# Designing an antibody Fv against a DUF2703 domain-containing protein

The target is a bacterial DUF2703 domain-containing protein.

Target sequence: MRLEIVWQRLTVGGGTCERCGDTGRSVREAAAELDRQLAPRGIAVRLEEKAVAPFAVAESNRVFLNGRALEDILGAEVLMNGCPSCGELLGAATDCRALRLEGRVYEALPAEFIVRAGLAEAERILAGR

Starting Fv, numbered sequentially along each chain: VH: EVQLVESGGGLVQPGGSLRLSCAASGFTLSSDVMSWVRQAPGKGLEWVSVIDSIGSTPYADSVKGRFTISRHNSKNTLYLQMNSLRAEDTAVYYCARGDVWFEVWGQGTTVTVSS VL: DIVMTQSPSFLSASVGDRVTITCRASQGIGKLLAWYQQKPGKAPKLLIYAASKLQSGVPSRFSGSGSGTEFTLTISSLQPEDFATYYCQQMEVSRPPTFGQGTKLEIK

This is the structural model for those sequences.
Amino acid sequence: MRLEIVWQRLTVGGGTCERCGDTGRSVREAAAELDRQLAPRGIAVRLEEKAVAPFAVAESNRVFLNGRALEDILGAEVLMNGCPSCGELLGAATDCRALRLEGRVYEALPAEFIVRAGLAEAERILAGR
Amino acid sequence: EVQLVESGGGLVQPGGSLRLSCAASGFTLSSDVMSWVRQAPGKGLEWVSVIDSIGSTPYADSVKGRFTISRHNSKNTLYLQMNSLRAEDTAVYYCARGDVWFEVWGQGTTVTVSS
Amino acid sequence: DIVMTQSPSFLSASVGDRVTITCRASQGIGKLLAWYQQKPGKAPKLLIYAASKLQSGVPSRFSGSGSGTEFTLTISSLQPEDFATYYCQQMEVSRPPTFGQGTKLEIK
């Protein structure tokens, strides 16, 4: 059994904007924590980081767990707001994804929400056995 | 080491078809941004198409509807299917890795469209 | 499309000279500008990215500058191996990448 975490983010020259990079740090931290908690339960955790080209910037900074979007697992609202760090990187005014969860807007996802989503997906996997 | 090797070029008549291949090594092609870029004899460089890691595939207007970019993940290979070829498609075709600028290039494969 | 215009189209210089090639964009592109070197029969090679950043393995005599619409590639002391054609290239988010027409550098 596997928990496959996919983080896709805008890349320019192999790097990403600061806002996306903050989520990437959270994703890596969350993957390590999920692996620690889920390996004893027979669930292998894998992280894949995918490059999104500038023309698909609206798809940047998405996280999927076993193909399910993180916002769907958590019941978060997706919105687009001004993204100065991606705008600087791309040379044009740019909006980026943010998530509204529990009354707050998060431009970079905290690791705790990714862990929460991963544990919810793990329980769904185990229940289907 | 990162390498890209194109193949499949040749002589083809107008209206014909050809499929180019680009074998990638030293990285996972499906997690990256890959492009085809061409250069007509004695001319400059022209971007043709790109495929990103989420499957988005924009094309240059000059080839839209005739060319299809694709990849085979387990073979780590990029493809360009070229249909309804025209004389102006005659060029060296390069595959290249890069999101905005092209940091890794193959050696190129030559396509000649002539009666 | 964003038109990239290079100047000059042809340049002849001696070993040791300082060489400057310019590239103008028809619209502002921030710093999303790269420079490539291409020798006859070879693929292009990335020299400069993000207008001014030197690609790994490229000699320090190459430098880039500019932002917005005006960009410059400089070779501080020309070497015999620098005989090549040089291209600038942009990519703006909503438009296809475009290349300049090239500058052919000939060594006297």

All structures and outcomes here are computed predictions, not laboratory measurements.

## VH loops along the target's K50–A51 strand

VH S53N, in CDR-H2, is predicted to weaken binding. The starting serine lies against target K50 and hydrogen-bonds to the A51 backbone, partly through its own main chain. The asparagine design yields no reliable pose, but such close backbone pairing may leave little room for a larger side chain.

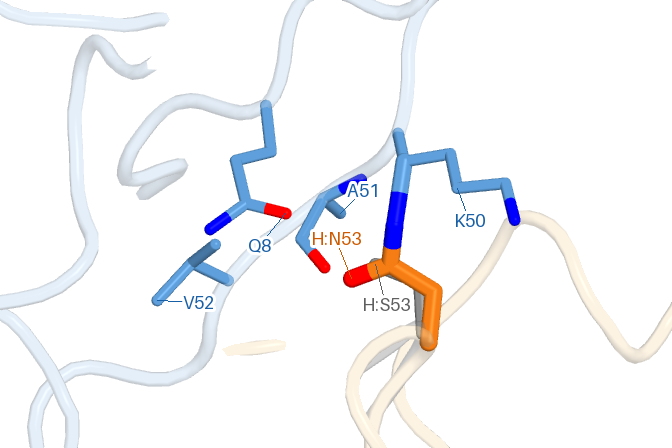
VH S53N near target Q8, K50, A51 and V52, with the old side chain gray, the new one orange and the target's residues blue. Here and below, any dashes link polar atoms that lie close in one sampled model; the text follows the consensus of the predictions, so the two can differ.

VH S53I also ranks lower than the starting baseline. Isoleucine removes the hydroxyl and adds a branched hydrocarbon beside target A51. Its pose is uncertain too, although losses with both polar and nonpolar replacements suggest that size is the problem.

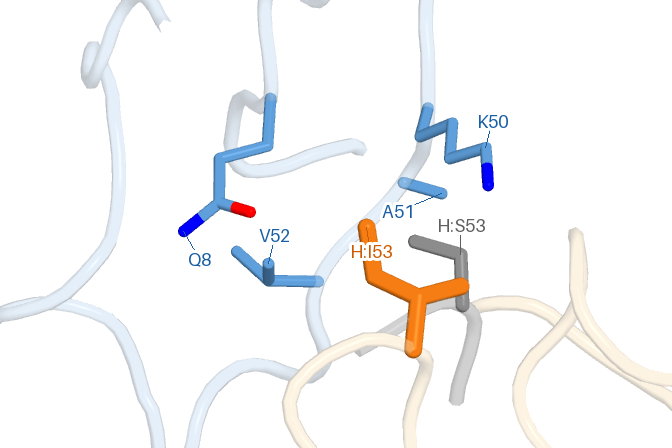
VH S53I near target Q8, K50, A51 and V52.

VH S31N, in CDR-H1, comes out ahead in the prediction and becomes the baseline. The main-chain hydrogen bond with target A51 survives, while serine's bond to target E48 gives way to contact with K50. Asparagine's extra reach plausibly lets it rest against the lysine.

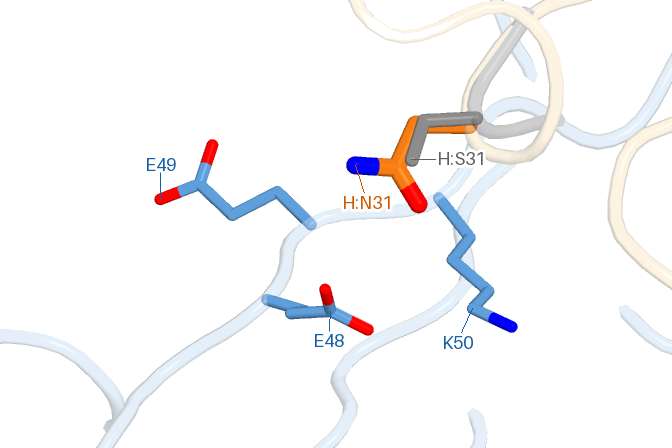
VH S31N beside target E48, E49 and K50.

VH S53L/V100I is a far poorer predicted binder. In the baseline, VH S53 fits against target K50 and A51, while VH V100 in CDR-H3 touches target V12 and P54. The mutant cannot be placed with confidence. Crowding at VH 53 would fit the earlier designs, but either mutation could contribute.

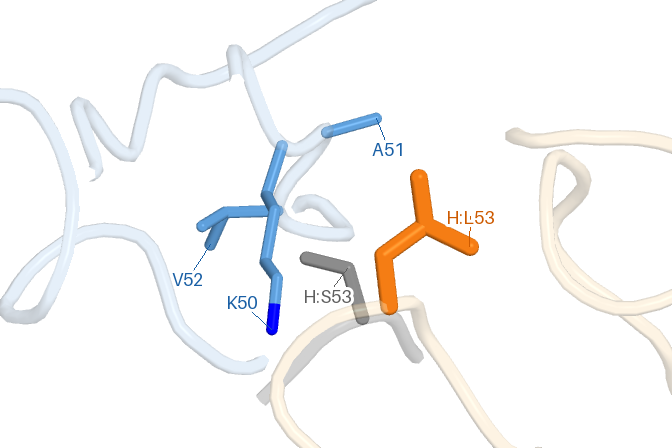
VH S53L beside target K50, A51 and V52.

## Around target F55 and L90

VH D52E/VL L32V falls far behind in the prediction. VH D52 normally rests against target F55, and VL L32 in CDR-L1 meets the helical target residue L90. Lengthening the first and shortening the second could spoil either fit, and no dependable pose emerges to tell us which.

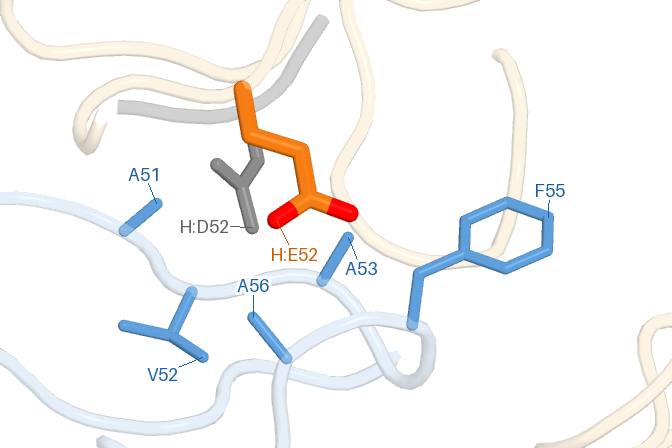
VH D52E near target A51, V52, A53, F55 and A56.

VH S56F/VL V93K ranks about level with the baseline and is not kept. Phenylalanine retains serine's contact with target F55 and adds A56. In CDR-L3, lysine touches target L90 as valine does, and gains hydrogen bonds to the backbones of target F55 and A93. More contacts need not mean a better design.

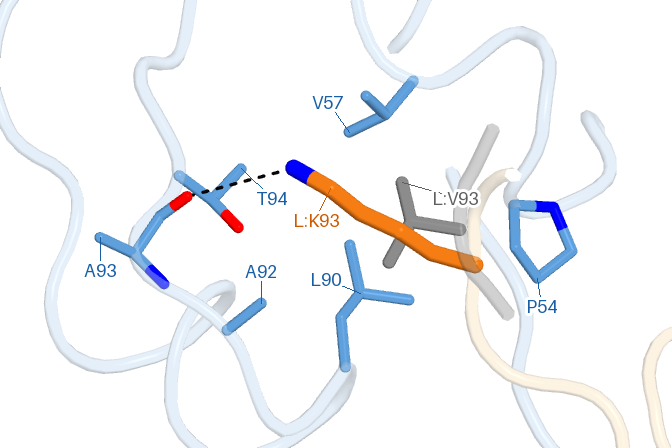
VL V93K near target P54, V57, L90, A92, A93 and T94.

With VH D52N, predicted binding is essentially unchanged, so aspartate stays. The similarly shaped amide still lies against target F55, suggesting that the negative charge is dispensable. Nearby, VH S30 gains a backbone hydrogen bond to target K50, and VH S53 loses its packing against A51.

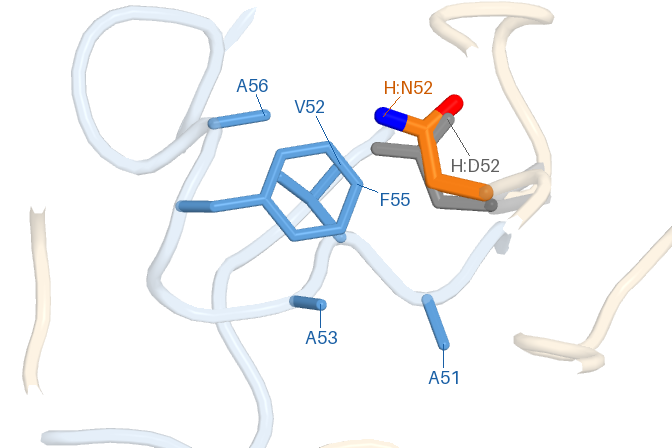
VH D52N near target A51, V52, A53, F55 and A56.

## The target's T11–G14 loop and the neighboring strand

VH N31F/D99N ranks far lower. In the baseline, VH N31 sits against target K50 and pairs with the A51 backbone. VH D99, in CDR-H3, contacts target T11 and V12 and hydrogen-bonds to T11 and the G13 and G14 backbone. A bulky ring or the loss of the carboxylate might disturb these interactions, but the mutant's pose is too uncertain to say.

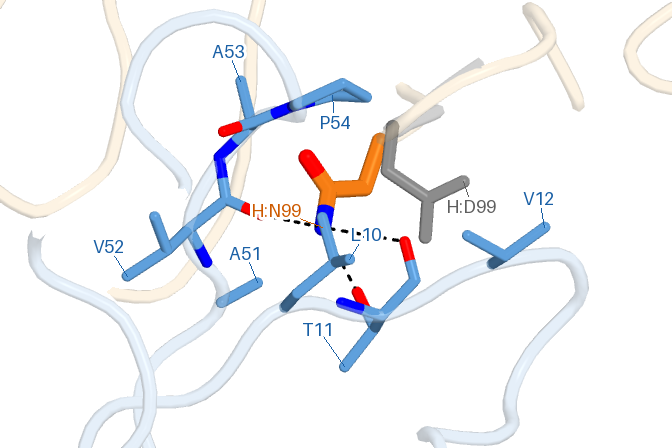
VH D99N among target L10, T11, V12 and A51–P54.

VH N31L alone makes no clear difference to the ranking, and asparagine is retained. Leucine preserves both the contact with target K50 and the main-chain bond with A51. A medium-sized side chain seems to matter more here than polarity.

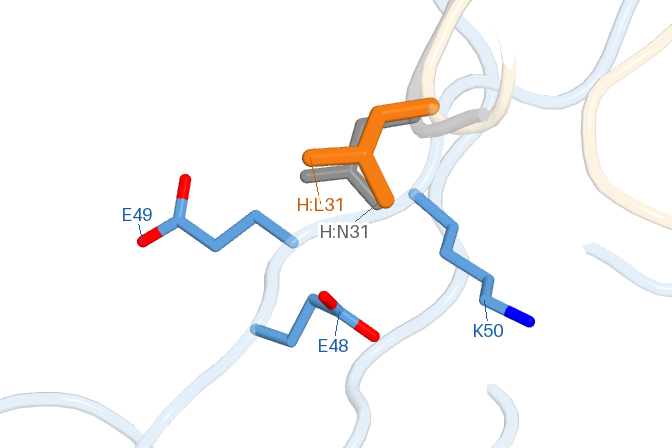
VH N31L beside target E48, E49 and K50.

VH D99Q/VL V93L comes out roughly even in the prediction and is set aside. Glutamine keeps a hydrogen bond to target T11 but trades the G13 and G14 backbone bonds for ones to R9, T11 and V52, and touches L10 and A51. Leucine adds target P54 to the L90 contact. In this pairing, a neutral side chain at VH 99 appears able to build an alternative network.

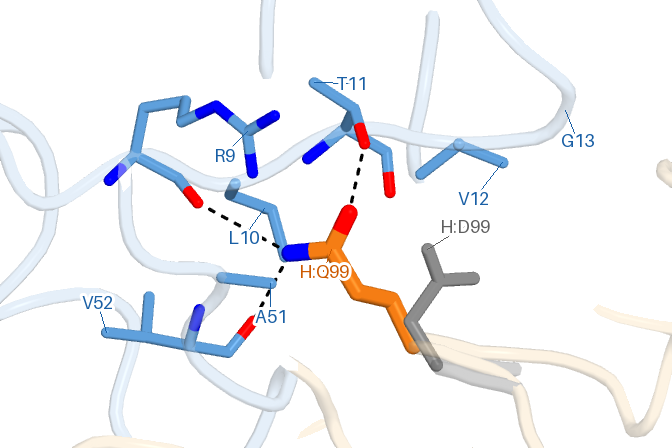
VH D99Q among target R9–G13, A51 and V52.

VH S53G/VL K31R is predicted to strengthen binding greatly and becomes the new baseline. Glycine gives up serine's packing against target K50 and A51 but keeps the main-chain bond with A51. VH N31 gains a hydrogen bond to target K50, while VH V33 loses contact with A51. Neither lysine nor arginine at VL 31 touches the target consistently. Relief of crowding at VH 53 would fit the losses with larger residues, but neither mutation is tried alone, so the gain belongs to the pair.

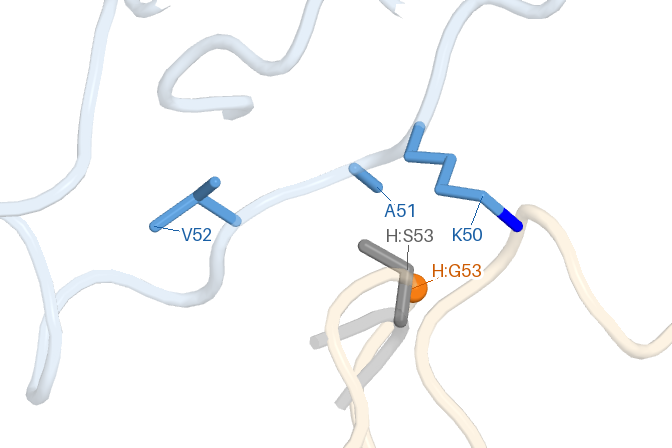
VH S53G beside target K50, A51 and V52.

VH V100Y comes out behind in the prediction. Tyrosine keeps valine's contacts with target V12 and P54 and reaches L90, while VH D99 gains a bond to the target V12 backbone. These contacts do not explain the loss, though the ring may be awkward to accommodate.

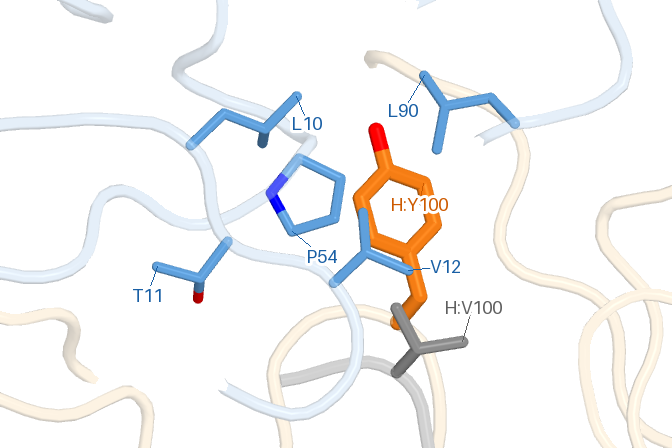
VH V100Y near target L10, T11, V12, P54 and L90.

VH V33D, in CDR-H1, is a much poorer predicted binder. Valine's nonpolar contact with target A53 is replaced by a hydrogen bond to T11, and VH D99 loses its T11 bond and its packing against T11 and V12. The new carboxylate may compete with VH D99, and burying its charge is probably costly.

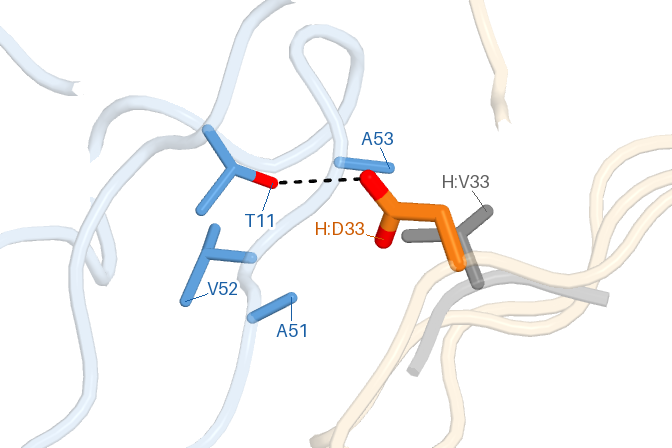
VH V33D near target T11, A51, V52 and A53.

VH V33D/D99G likewise ranks far below the baseline, with no trustworthy pose. It removes both the valine that meets target A53 and the side chain that engages the target's T11–G14 loop. Taking away the second carboxylate brings no rescue, so competition between the aspartates may not be the whole explanation.

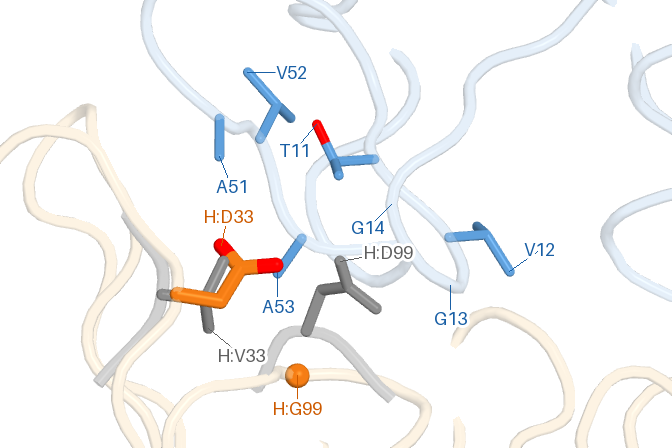
VH V33D/D99G near target T11–G14 and A51–A53.

## The VL edge of the interface

VL G30D, in CDR-L1, is predicted to weaken binding. Glycine only grazes target G91, whereas aspartate presses against it, and VH D99 again gains a bond to the target V12 backbone. The cause is unclear, but the added charge has no evident partner, and the loop may prefer glycine's flexibility.

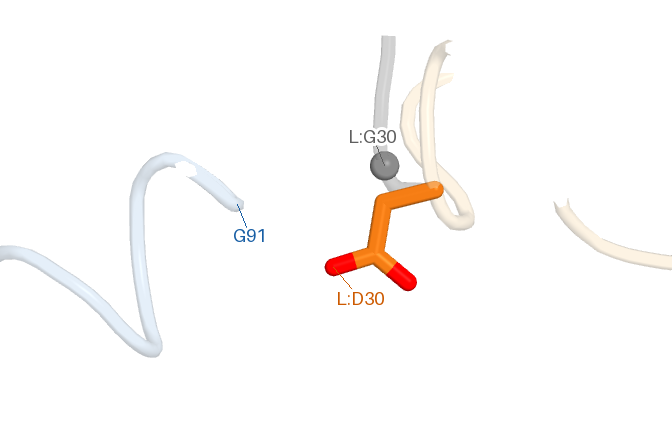
VL G30D beside target G91.

VL E92D, in CDR-L3, leaves the ranking about where it is and is not adopted. Neither acid makes a lasting contact with the target, so shortening the side chain plausibly matters little, although VH N31 regains packing against target K50.

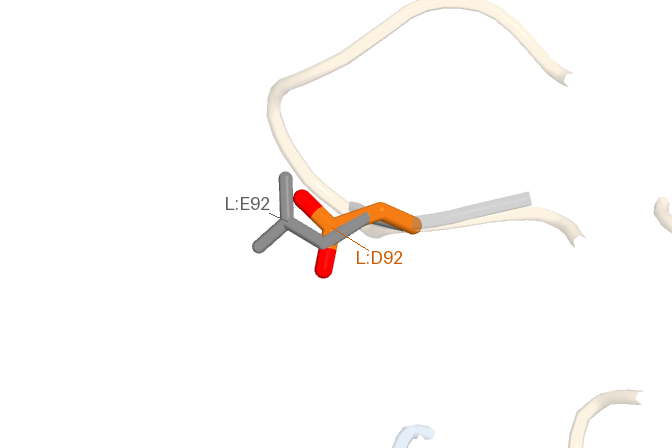
VL E92D, with no target residue close enough to be drawn.

## What this target wants from a binder

The best design carries VH S31N/S53G and VL K31R. It is a far better predicted binder than the starting Fv, and its modelled interface is moderately confident.

Final sequence: VH: EVQLVESGGGLVQPGGSLRLSCAASGFTLSNDVMSWVRQAPGKGLEWVSVIDGIGSTPYADSVKGRFTISRHNSKNTLYLQMNSLRAEDTAVYYCARGDVWFEVWGQGTTVTVSS VL: DIVMTQSPSFLSASVGDRVTITCRASQGIGRLLAWYQQKPGKAPKLLIYAASKLQSGVPSRFSGSGSGTEFTLTISSLQPEDFATYYCQQMEVSRPPTFGQGTKLEIK

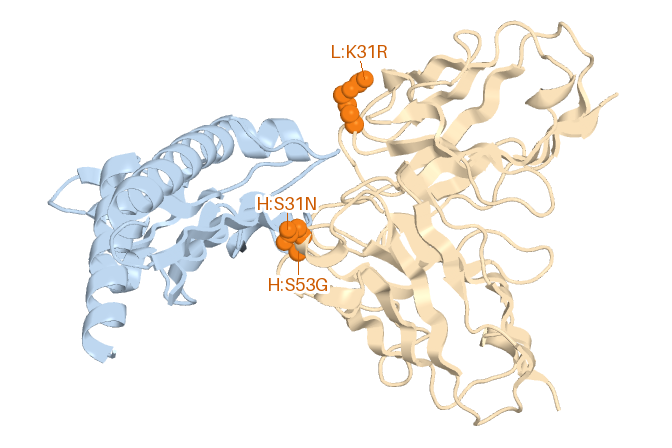
The final complex, with the target pale blue, the binder pale orange and side chains that differ from the start as orange spheres.

The predictions favor main-chain pairing of VH 31 and VH 53 with target A51. VH 31 does best with a medium-sized residue that reaches target K50, such as asparagine or leucine. VH 53 should stay very small, with glycine, alongside VL R31, the best option tried.

At the target's T11–G14 loop, they favor a hydrogen-bonding side chain at VH 99: aspartate, or glutamine as tried with VL V93L. Compact, nonpolar valines suit VH 33, against target A53, and VH 100, against target V12 and P54.

The remaining interface is largely packing. VH V50, D52, S56 and P58 and VL M91 surround target F55, with asparagine an acceptable alternative at VH 52. VH I54 meets target Q8, V52 and E59, VH W101 covers target V12 and G13, and VL L32 and V93 meet target L90. Most of these positions are never varied alone, so their preferences remain uncertain.

The predictions argue against larger residues at VH 53, tyrosine at VH 100, and aspartate at VH 33 or VL 30. They also disfavor the pairs VH D52E/VL L32V and VH N31F/D99N, although the responsible mutation in each is unresolved.